Side-chain changes in a minibinder for a Streptomycetaceae DUF6221 family protein

The target was a DUF6221 family protein from Streptomycetaceae.

Target sequence: MTADLVAFLRARLDDSHAALIRYRDGHDGPCLNMPGQRPEDYDEYDSCYLHIETAGATPYRDVAFGLADIDAKRRILDLHHAELVEVTNADGDERSGRWCSECDGEQFPCQTLRLLAVPHAGHPEWRSEWRP

Starting minibinder: SEVLKELKDKVAAIKNSGLSDDEKNAEIIKALHEALMTLVPQMDKGNAKLERMAFSFWVYTLLESLGIDPEPIPEGLKAINREAAAINAQ

Structure prediction before any mutation:
């Protein structure tokens, strides 16, 4: 069974990105309000069908900030990758293990990746071994 | 790897001594602390990152064999590596 924390996080970032794009692209003008409202009345989020429909799908209300935040998190995932390390222990046994390329002294997955996953602990594919 | 060899040799000598198990464990922890404070800053910068990973992994396996929870030691290694890097940037 491949319980890959990085793959999980990428999927969650892809979900967030898609939701944010739907929020952005639902209108690139004023908010689309209730049926029968004129376009000049569009500026209220609470009455906009596109915002009401997507309000629970994204944690971001500022699209530019949200895209930057997602991009930064994707870069963090790229930065923290597994290195295969081999040693001969004090008893003469050969051991191999995965260690974080960026975090000195941390096994992979590292605390940084585990902390990034915390907001997603309610997701059905979450695994408790990823807890920080 | 000269730093790791020196630590490995000291640990082997302690393990082969006539000390009790508790005394051996205490001496190994003292040797580890000394190595982290004196030997790690002397590591070659060329492959320093990979060398530190191998050092960290070897220490992890040592603590595991002693029955000591190795999680606190990874945090200590990070702190010492940060201090060594800060010193080298002066």
């Amino acid at each position: 069974m491949t319980a890959d924390l990085v793959a999980f996080l990428r999927a969650r970032l892809d979900d967030s990105h898609a939701a944010l794009i739907r929020y952005r692209d639902g209108h690139d003008g004023p908010c689309l309000n209730m049926p029968g409202q004129r376009p000049e009345d569009y500026d209220e989020y609470d009455s906009c069908y596109l915002h009401i429909e997507t309000a629970g799908a994204t944690p971001y209300r500022d699209v530019a900030f949200g895209l930057a935040d997602i991009d930064a998190k994707r870069r963090i995932l790229d930065l923290h990758h597994a290195e295969l390390v081999e040693v001969t222990n004090a008893d003469g046994d050969e051991r191999s293990g995965r260690w974080c390329s960026e975090c000195d002294g941390e096994q992979f997955p590292c605390q940084t990746l585990r902390l990034l996953a915390v907001p997603h602990a309610g997701h059905p594919e979450w695994r408790s071994e990823w807890r920080p | 790897s000269e730093v790791l060899k020196e630590l490995k040799d000291k640990v082997a000598a302690i393990k082969n001594s006539g000390l009790s198990d508790d005394e051996k464990n205490a001496e190994i922890i003292k040797a580890l602390h000394e190595a982290l404070m004196t030997l790690v800053p002397q590591m070659d910068k060329g492959n320093a990152k990979l060398e530190r990973m191998a050092f960290s992994f070897w220490v992890y396996t040592l603590l595991e064999s002693l029955g000591i929870d190795p999680e606190p030691i990874p945090e200590g290694l990070k702190a010492i590596n940060r201090e060594a890097a800060a010193i080298n940037a002066q």

All structures and effects on binding described here were predicted by computer, and none was measured in the laboratory.

The first round introduced A54E/F57Q/P74D, and the variant ranked far below the starting design. Phe57, on the binder's third helix, had rested against the target's Val85, Val87, Arg95, Ser96, Gly97 and Trp99. Binder Ala54 had grazed the same valines, and Pro74, on the fourth helix, had brushed target Asp104 and Gly105. The variant could not be placed reliably. Losing the ring, or bringing negative charge near the valines or Asp104, might each have been responsible.

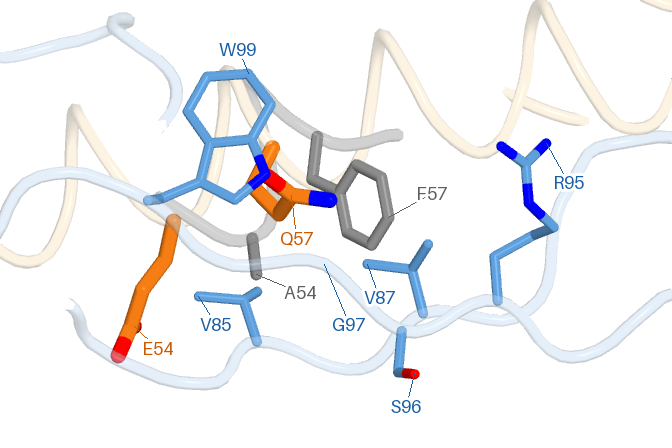
F57Q and A54E overlaid on the earlier pose near target Val85, Val87 and Trp99, with old side chains in gray, new ones in orange and target residues in blue. In every panel, a dashed line is a polar contact in that particular model; the discussion ignores those that don't recur across predictions.

In the second round, L50N/M53W/W58T was predicted to bind much more weakly than the starting design. Along the third helix, Leu50 had lightly touched target Glu83, Met53 had lain against Glu83, Val85 and Ser101, and Trp58 had met Asn89 and hydrogen-bonded to the Thr88 backbone. No dependable binding arrangement emerged. A rigid indole may have been too bulky in place of methionine, while threonine probably could not reach as far as Trp58 had.

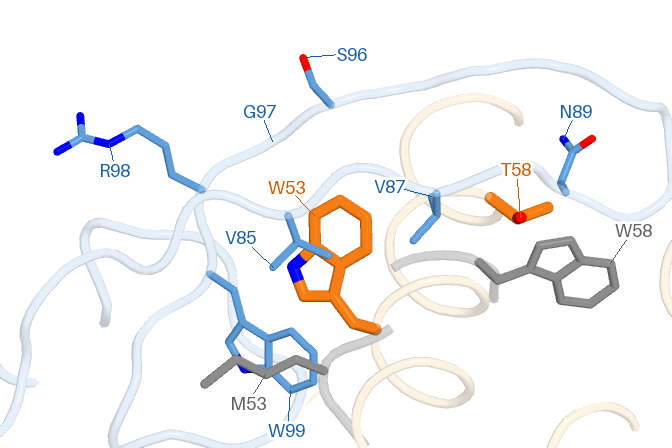
M53W and W58T near target Val85, Val87, Asn89 and Trp99.

The third round tested L50Q/Y60F/E75D, which ranked lower than the starting design. Binder Tyr60 had leaned on target Trp99 and Gln107 and hydrogen-bonded to the latter, a bond that the phenylalanine side chain cannot make. However, the pose became uncertain, and the loss could not be separated from the changes at Leu50, on the margin, and Glu75, which had no steady contact.

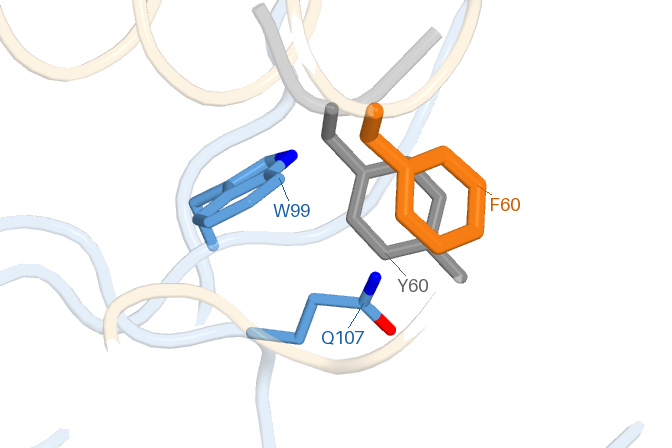
Y60F beside target Trp99 and Gln107.

With L50R/F57H/Y60T, the fourth round gave a design that was predicted to bind much more tightly, and it became the incumbent. Binder His57 kept the contacts of Phe57 with target Val85, Val87, Ser96 and Trp99, and added hydrogen bonds to Trp99 and to the backbone of Arg95 and Gly97. This patch combines nonpolar side chains with accessible polar groups, so a flat ring that also forms hydrogen bonds plausibly suited it better. The smaller Thr60 stayed against Trp99 but gave up Gln107, and Arg50, like the leucine before it, only brushed Glu83.

Elsewhere, binder Lys8 gained contact with target Ala90, Trp58 with Val87, and Lys78 with Gly105. The salt bridges from binder Lys15 to Asp91 and from Lys49 to Glu102 disappeared, so neither seemed essential. Although His57 showed the clearest local improvement, the gain belonged to the three changes together.

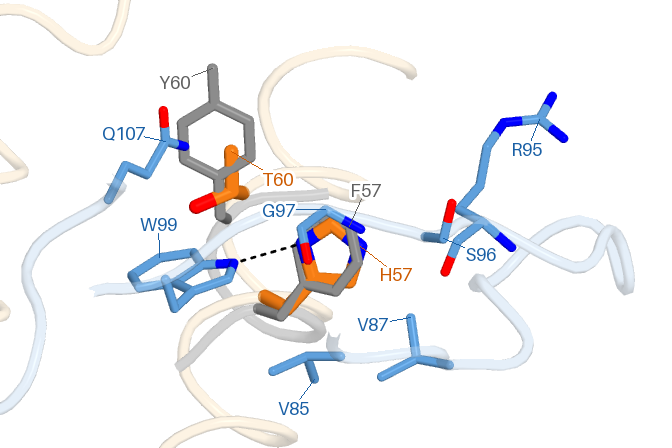
F57H and Y60T with target Val85, Val87, Arg95, Gly97, Trp99 and Gln107.

The fifth round applied R50M/R52Q/K78R to this new incumbent, and the ranking fell steeply. Binder Arg52 had formed a salt bridge with target Asp104, and Lys78, on the fourth helix, had lain against Gly105 and Glu106. The variant found no convincing position on the target. Neutralizing both Arg50 and Arg52 may have weakened attraction to this acidic surface, whereas the change at 78 preserved the charge.

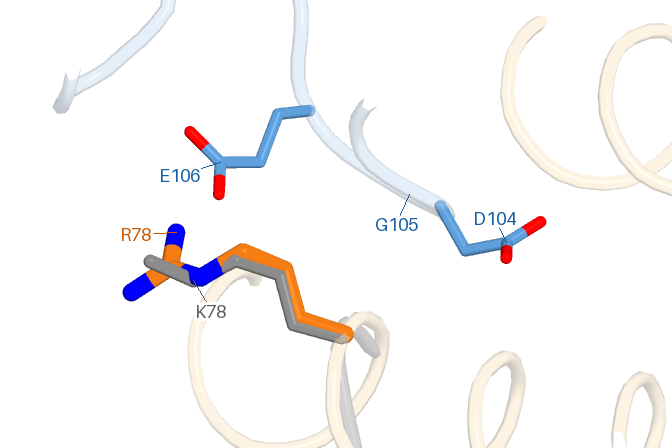
K78R overlaid on the earlier pose beside target Asp104, Gly105 and Glu106.

R52Y/A85P, in the sixth round, also ranked far below the incumbent. Tyrosine could not supply the charge that binder Arg52 had offered target Asp104. Binder Ala85 had only skimmed that aspartate, but proline lacks a backbone amide hydrogen and may have distorted the fourth helix. With the pose unresolved, either explanation remained possible.

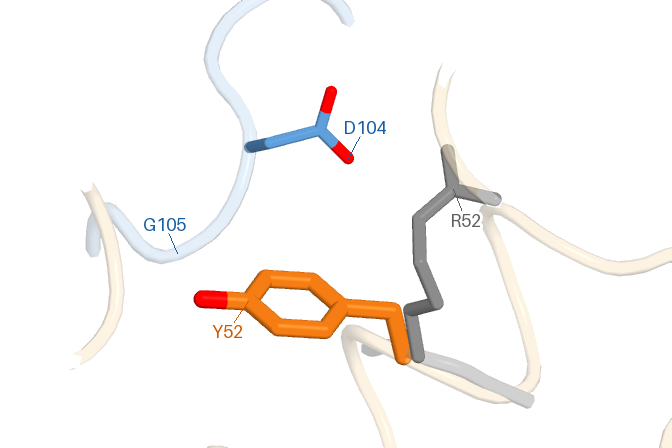
R52Y overlaid on the earlier pose near target Asp104 and Gly105.

The seventh round made R50Q/H57F/T60Y, and the result was predicted to bind far more weakly. These changes restored the original aromatic residues at 57 and 60, and the binder shifted on the target. Phe57 reached only target Val87 and Arg95, without the hydrogen bonds of histidine, while Gln50 and Tyr60 made no lasting contact. Binder Lys49 met Ser101, but Lys8 left Ala90, Lys78 left Gly105 and Asn81 left Asp104. This supported the inference that the residues introduced in the fourth round held the binder in register, without isolating any one of them.

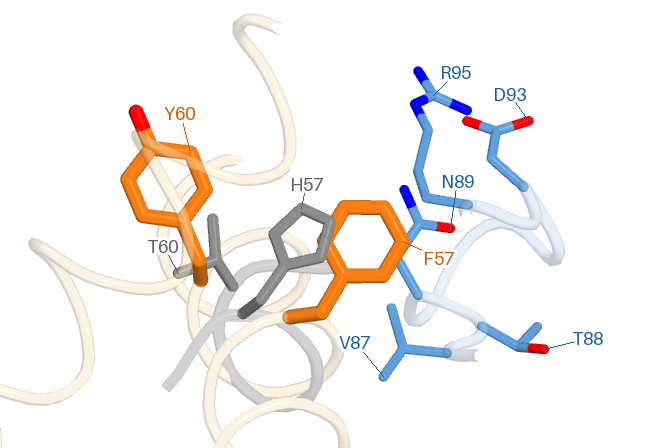
H57F and T60Y, with the old binder overlaid on the new pose, near target Val87, Thr88, Asn89 and Arg95.

In the eighth round, W58H/K78N/N81L ranked much lower than the incumbent. Binder Trp58 had covered target Val87, Asn89 and Ala90 while hydrogen-bonding to the Thr88 backbone, and Asn81 had sat against Asp104 and Gly105. The variant's placement was unreliable. Histidine, like threonine earlier, offers less surface than tryptophan, and the other changes removed a positive charge and a polar amide beside an acidic loop. Any of these could have contributed.

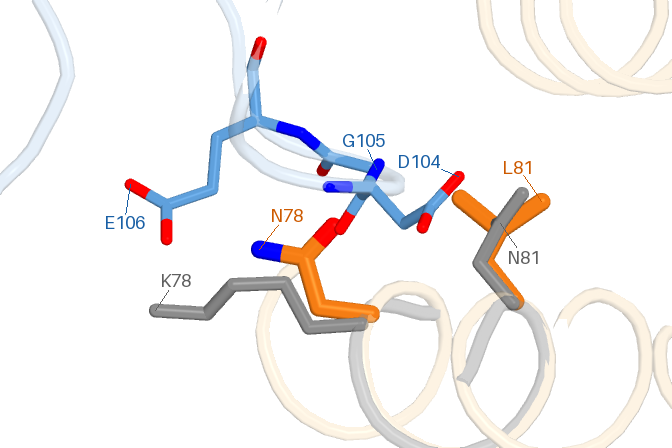
K78N and N81L overlaid on the earlier pose along target Asp104, Gly105 and Glu106.

Much weaker binding was predicted for R52F/K78L/R82M in the ninth round. Three basic binder residues became hydrophobic, including Arg52, the partner of target Asp104, and Lys78, the neighbor of Glu106. Arg82 had made no consistent contact. No trustworthy complex was obtained, perhaps because nonpolar side chains compensate carboxylates poorly for the water they displace.

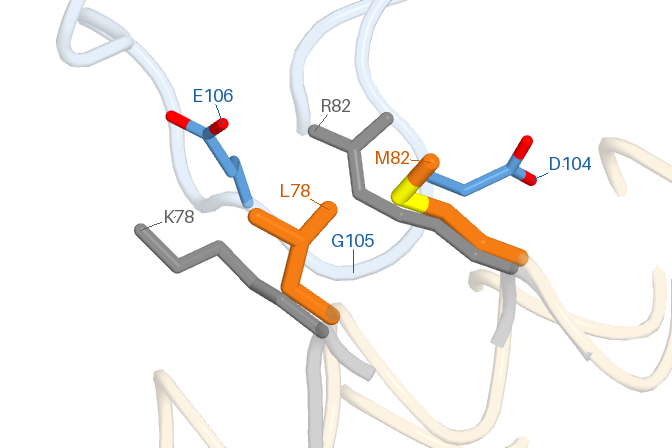
K78L and R82M overlaid on the earlier pose near target Asp104, Gly105 and Glu106.

The tenth round introduced S56E/A85V, which ranked far lower than the incumbent. Binder Ser56 had fitted against target Trp99, and Ala85 lay at the fringe near Asp104. The binding mode became uncertain. Glutamate may have crowded the indole or been repelled by the nearby acidic loop, and valine is also less favorable in a helix than alanine.

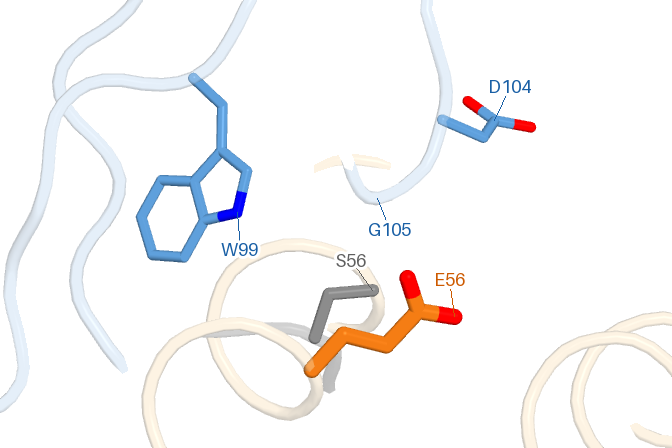
S56E near target Trp99, Asp104 and Gly105.

For A54S/A85K, in the eleventh round, predicted binding was again much weaker. Both binder alanines had made only glancing contacts, Ala54 with target Val85 and Val87 and Ala85 with Asp104, yet the variant had no well-defined pose. A hydroxyl may have been unwelcome beside the valines, but such light contacts did not readily explain so large a loss.

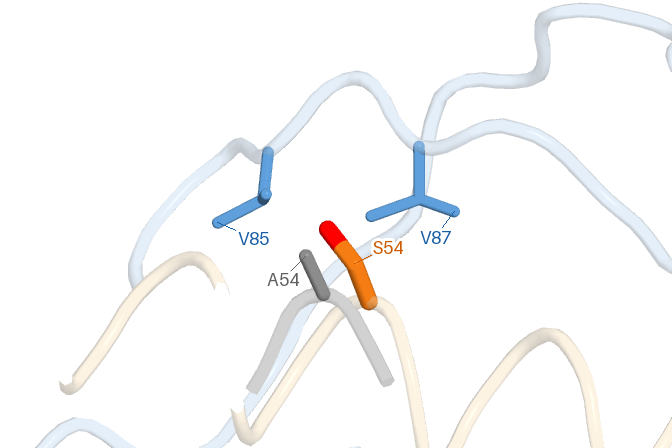
A54S facing target Val85 and Val87.

The twelfth round combined S56D/K78V/A85K, and the variant fell far below the incumbent in rank. It could not be positioned with confidence. As with glutamate earlier, aspartate put a negative charge where binder Ser56 had met target Trp99, while valine removed the long, basic side chain beside Gly105 and Glu106. Both changes seemed poorly matched to an acidic neighborhood, although Lys85 might also have contributed.

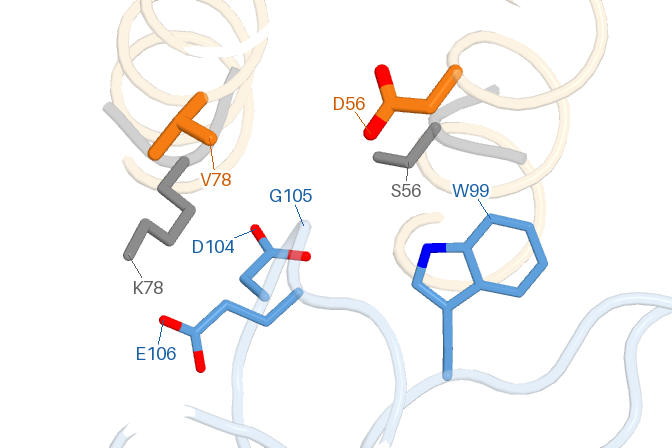
K78V and S56D near target Trp99, Asp104, Gly105 and Glu106.

In the thirteenth round, N81R/A85K was predicted to bind much more weakly. Both changes added positive charge to the binder near target Asp104, which might have appeared complementary, but no credible pose resulted. Arginine may have been too long for the space Asn81 occupied against Asp104 and Gly105. Lys85 had now appeared in three poorly ranked variants, though never alone. Opposite charge by itself was evidently insufficient.

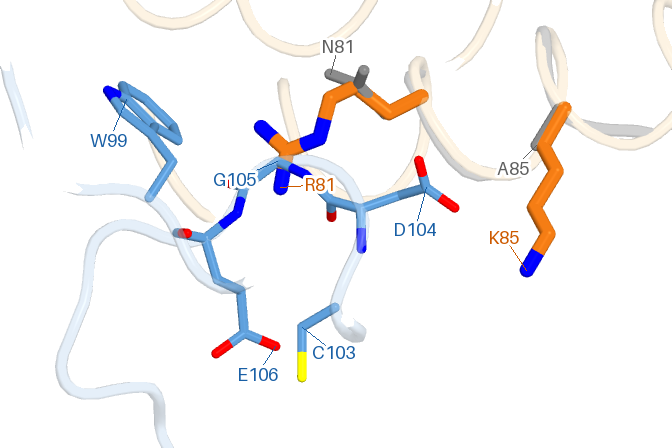
N81R and A85K overlaid on the earlier pose near target Cys103, Asp104, Gly105 and Glu106.

The fourteenth round tested K8N/R52Y, which ranked much lower and left the incumbent in place. Lys8, on the binder's first helix, had reached target Ala90, and asparagine may have been too short to do so. Tyrosine again removed the charge facing Asp104, and the pose was again indeterminate. Every replacement of Arg52 had accompanied a large loss, suggesting that its salt bridge mattered, although other changes were always present.

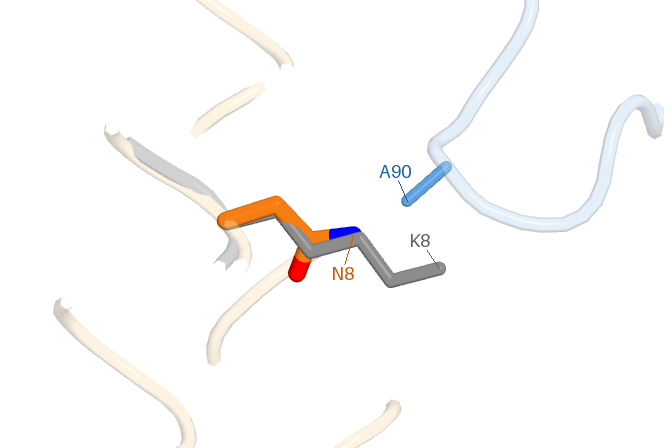
K8N overlaid on the earlier pose beside target Ala90.

H57Y/K78M followed in the fifteenth round and was predicted to bind far more weakly. No reliable interface remained to inspect. Tyrosine is aromatic and can form hydrogen bonds, but its hydroxyl projects farther than the ring nitrogens of His57, and probably could not reproduce their fit to target Arg95, Gly97 and Trp99. Methionine kept much of the length of Lys78 but lost its charge beside Glu106.

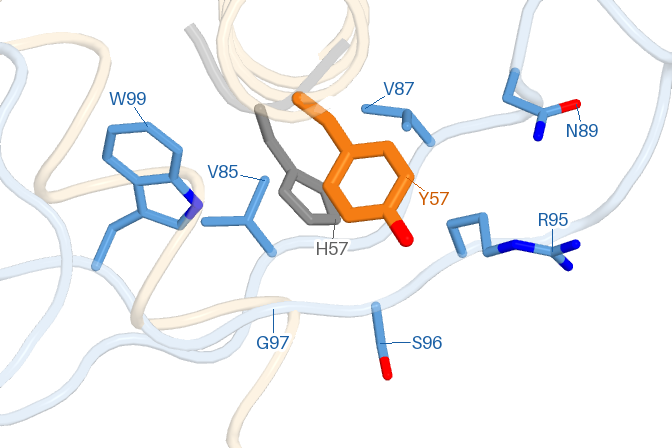
H57Y overlaid on the earlier pose among target Val85, Val87, Arg95, Gly97 and Trp99.

The sixteenth round introduced L32I/P74M, which ranked higher and became the new incumbent. Binder Pro74 had made no steady contact in the preceding incumbent, whereas Met74 reached target Gln107, the residue that position 60 had released in the fourth round. Binder Lys49 also gained a hydrogen bond to the Glu102 backbone. Position 32, on the second helix, had no sustained target contact with either side chain. The flexible methionine was thus the likelier source of the gain, although an effect of Ile32 on the binder's fold could not be excluded.

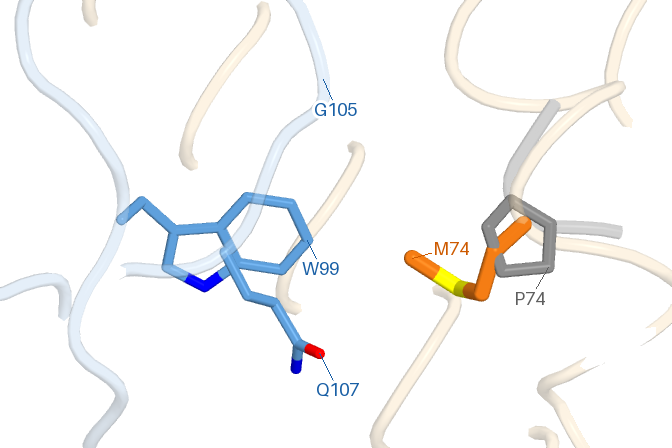
P74M near target Trp99, Gly105 and Gln107.

In the seventeenth round, M53I/K78R was predicted to bind more weakly than this incumbent and was not retained. Binder Met53 had spanned target Glu83, Val85 and Trp99, whereas the shorter, branched isoleucine kept only the latter two. Arg78 touched Glu106 just as lysine had, and His57 gained a hydrogen bond to the Val85 backbone. Reduced reach at 53 offered a plausible explanation, but arginine at 78 may also have carried a cost.

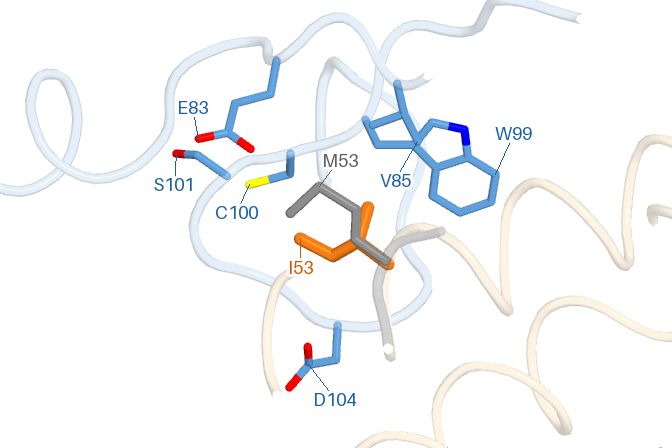
M53I among target Glu83, Val85, Trp99 and Ser101.

The best design overall was therefore that of the sixteenth round, carrying L32I/L50R/F57H/Y60T/P74M. It ranked far higher than the starting design and had a confidently modelled interface, in which binder Arg50 formed a salt bridge with target Glu83.

Final minibinder: SEVLKELKDKVAAIKNSGLSDDEKNAEIIKAIHEALMTLVPQMDKGNAKRERMAFSHWVTTLLESLGIDPEPIMEGLKAINREAAAINAQ

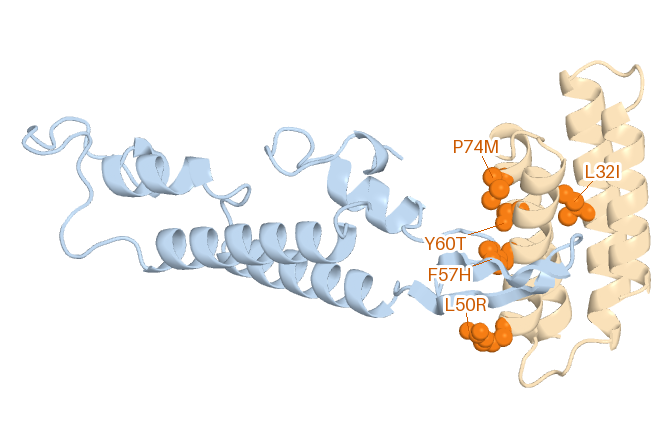
The whole final complex, with the target in pale blue, the binder in pale orange and side chains that differ from the start as orange spheres.

Taken together, the predictions favored a binder whose third helix lay across the target's strands around Val85, Val87 and Trp99. At its center they favored histidine at 57, a compact ring able to hydrogen-bond to Trp99 and the backbone of Arg95 and Gly97. Around it stood a flexible methionine at 53, tryptophan at 58 against Val87, Thr88 and Ala90, and the small binder residues Ala54, Ser56 and Thr60. At the acidic edge, the preferred design paired Arg50 with target Glu83, Arg52 with Asp104 and Lys78 with Glu106. It also placed a compact, polar Asn81 against Asp104 and Gly105, and extended Met74 to Gln107 and Lys8 to Ala90.

The predictions disfavored variants with acidic residues at binder positions 54 or 56, neutral residues at 52 or 78, smaller side chains at 58, or replacements for Met53, His57, Asn81 or Ala85. Since every round combined changes, these preferences were inferred from groups of residues and were not established for any position alone.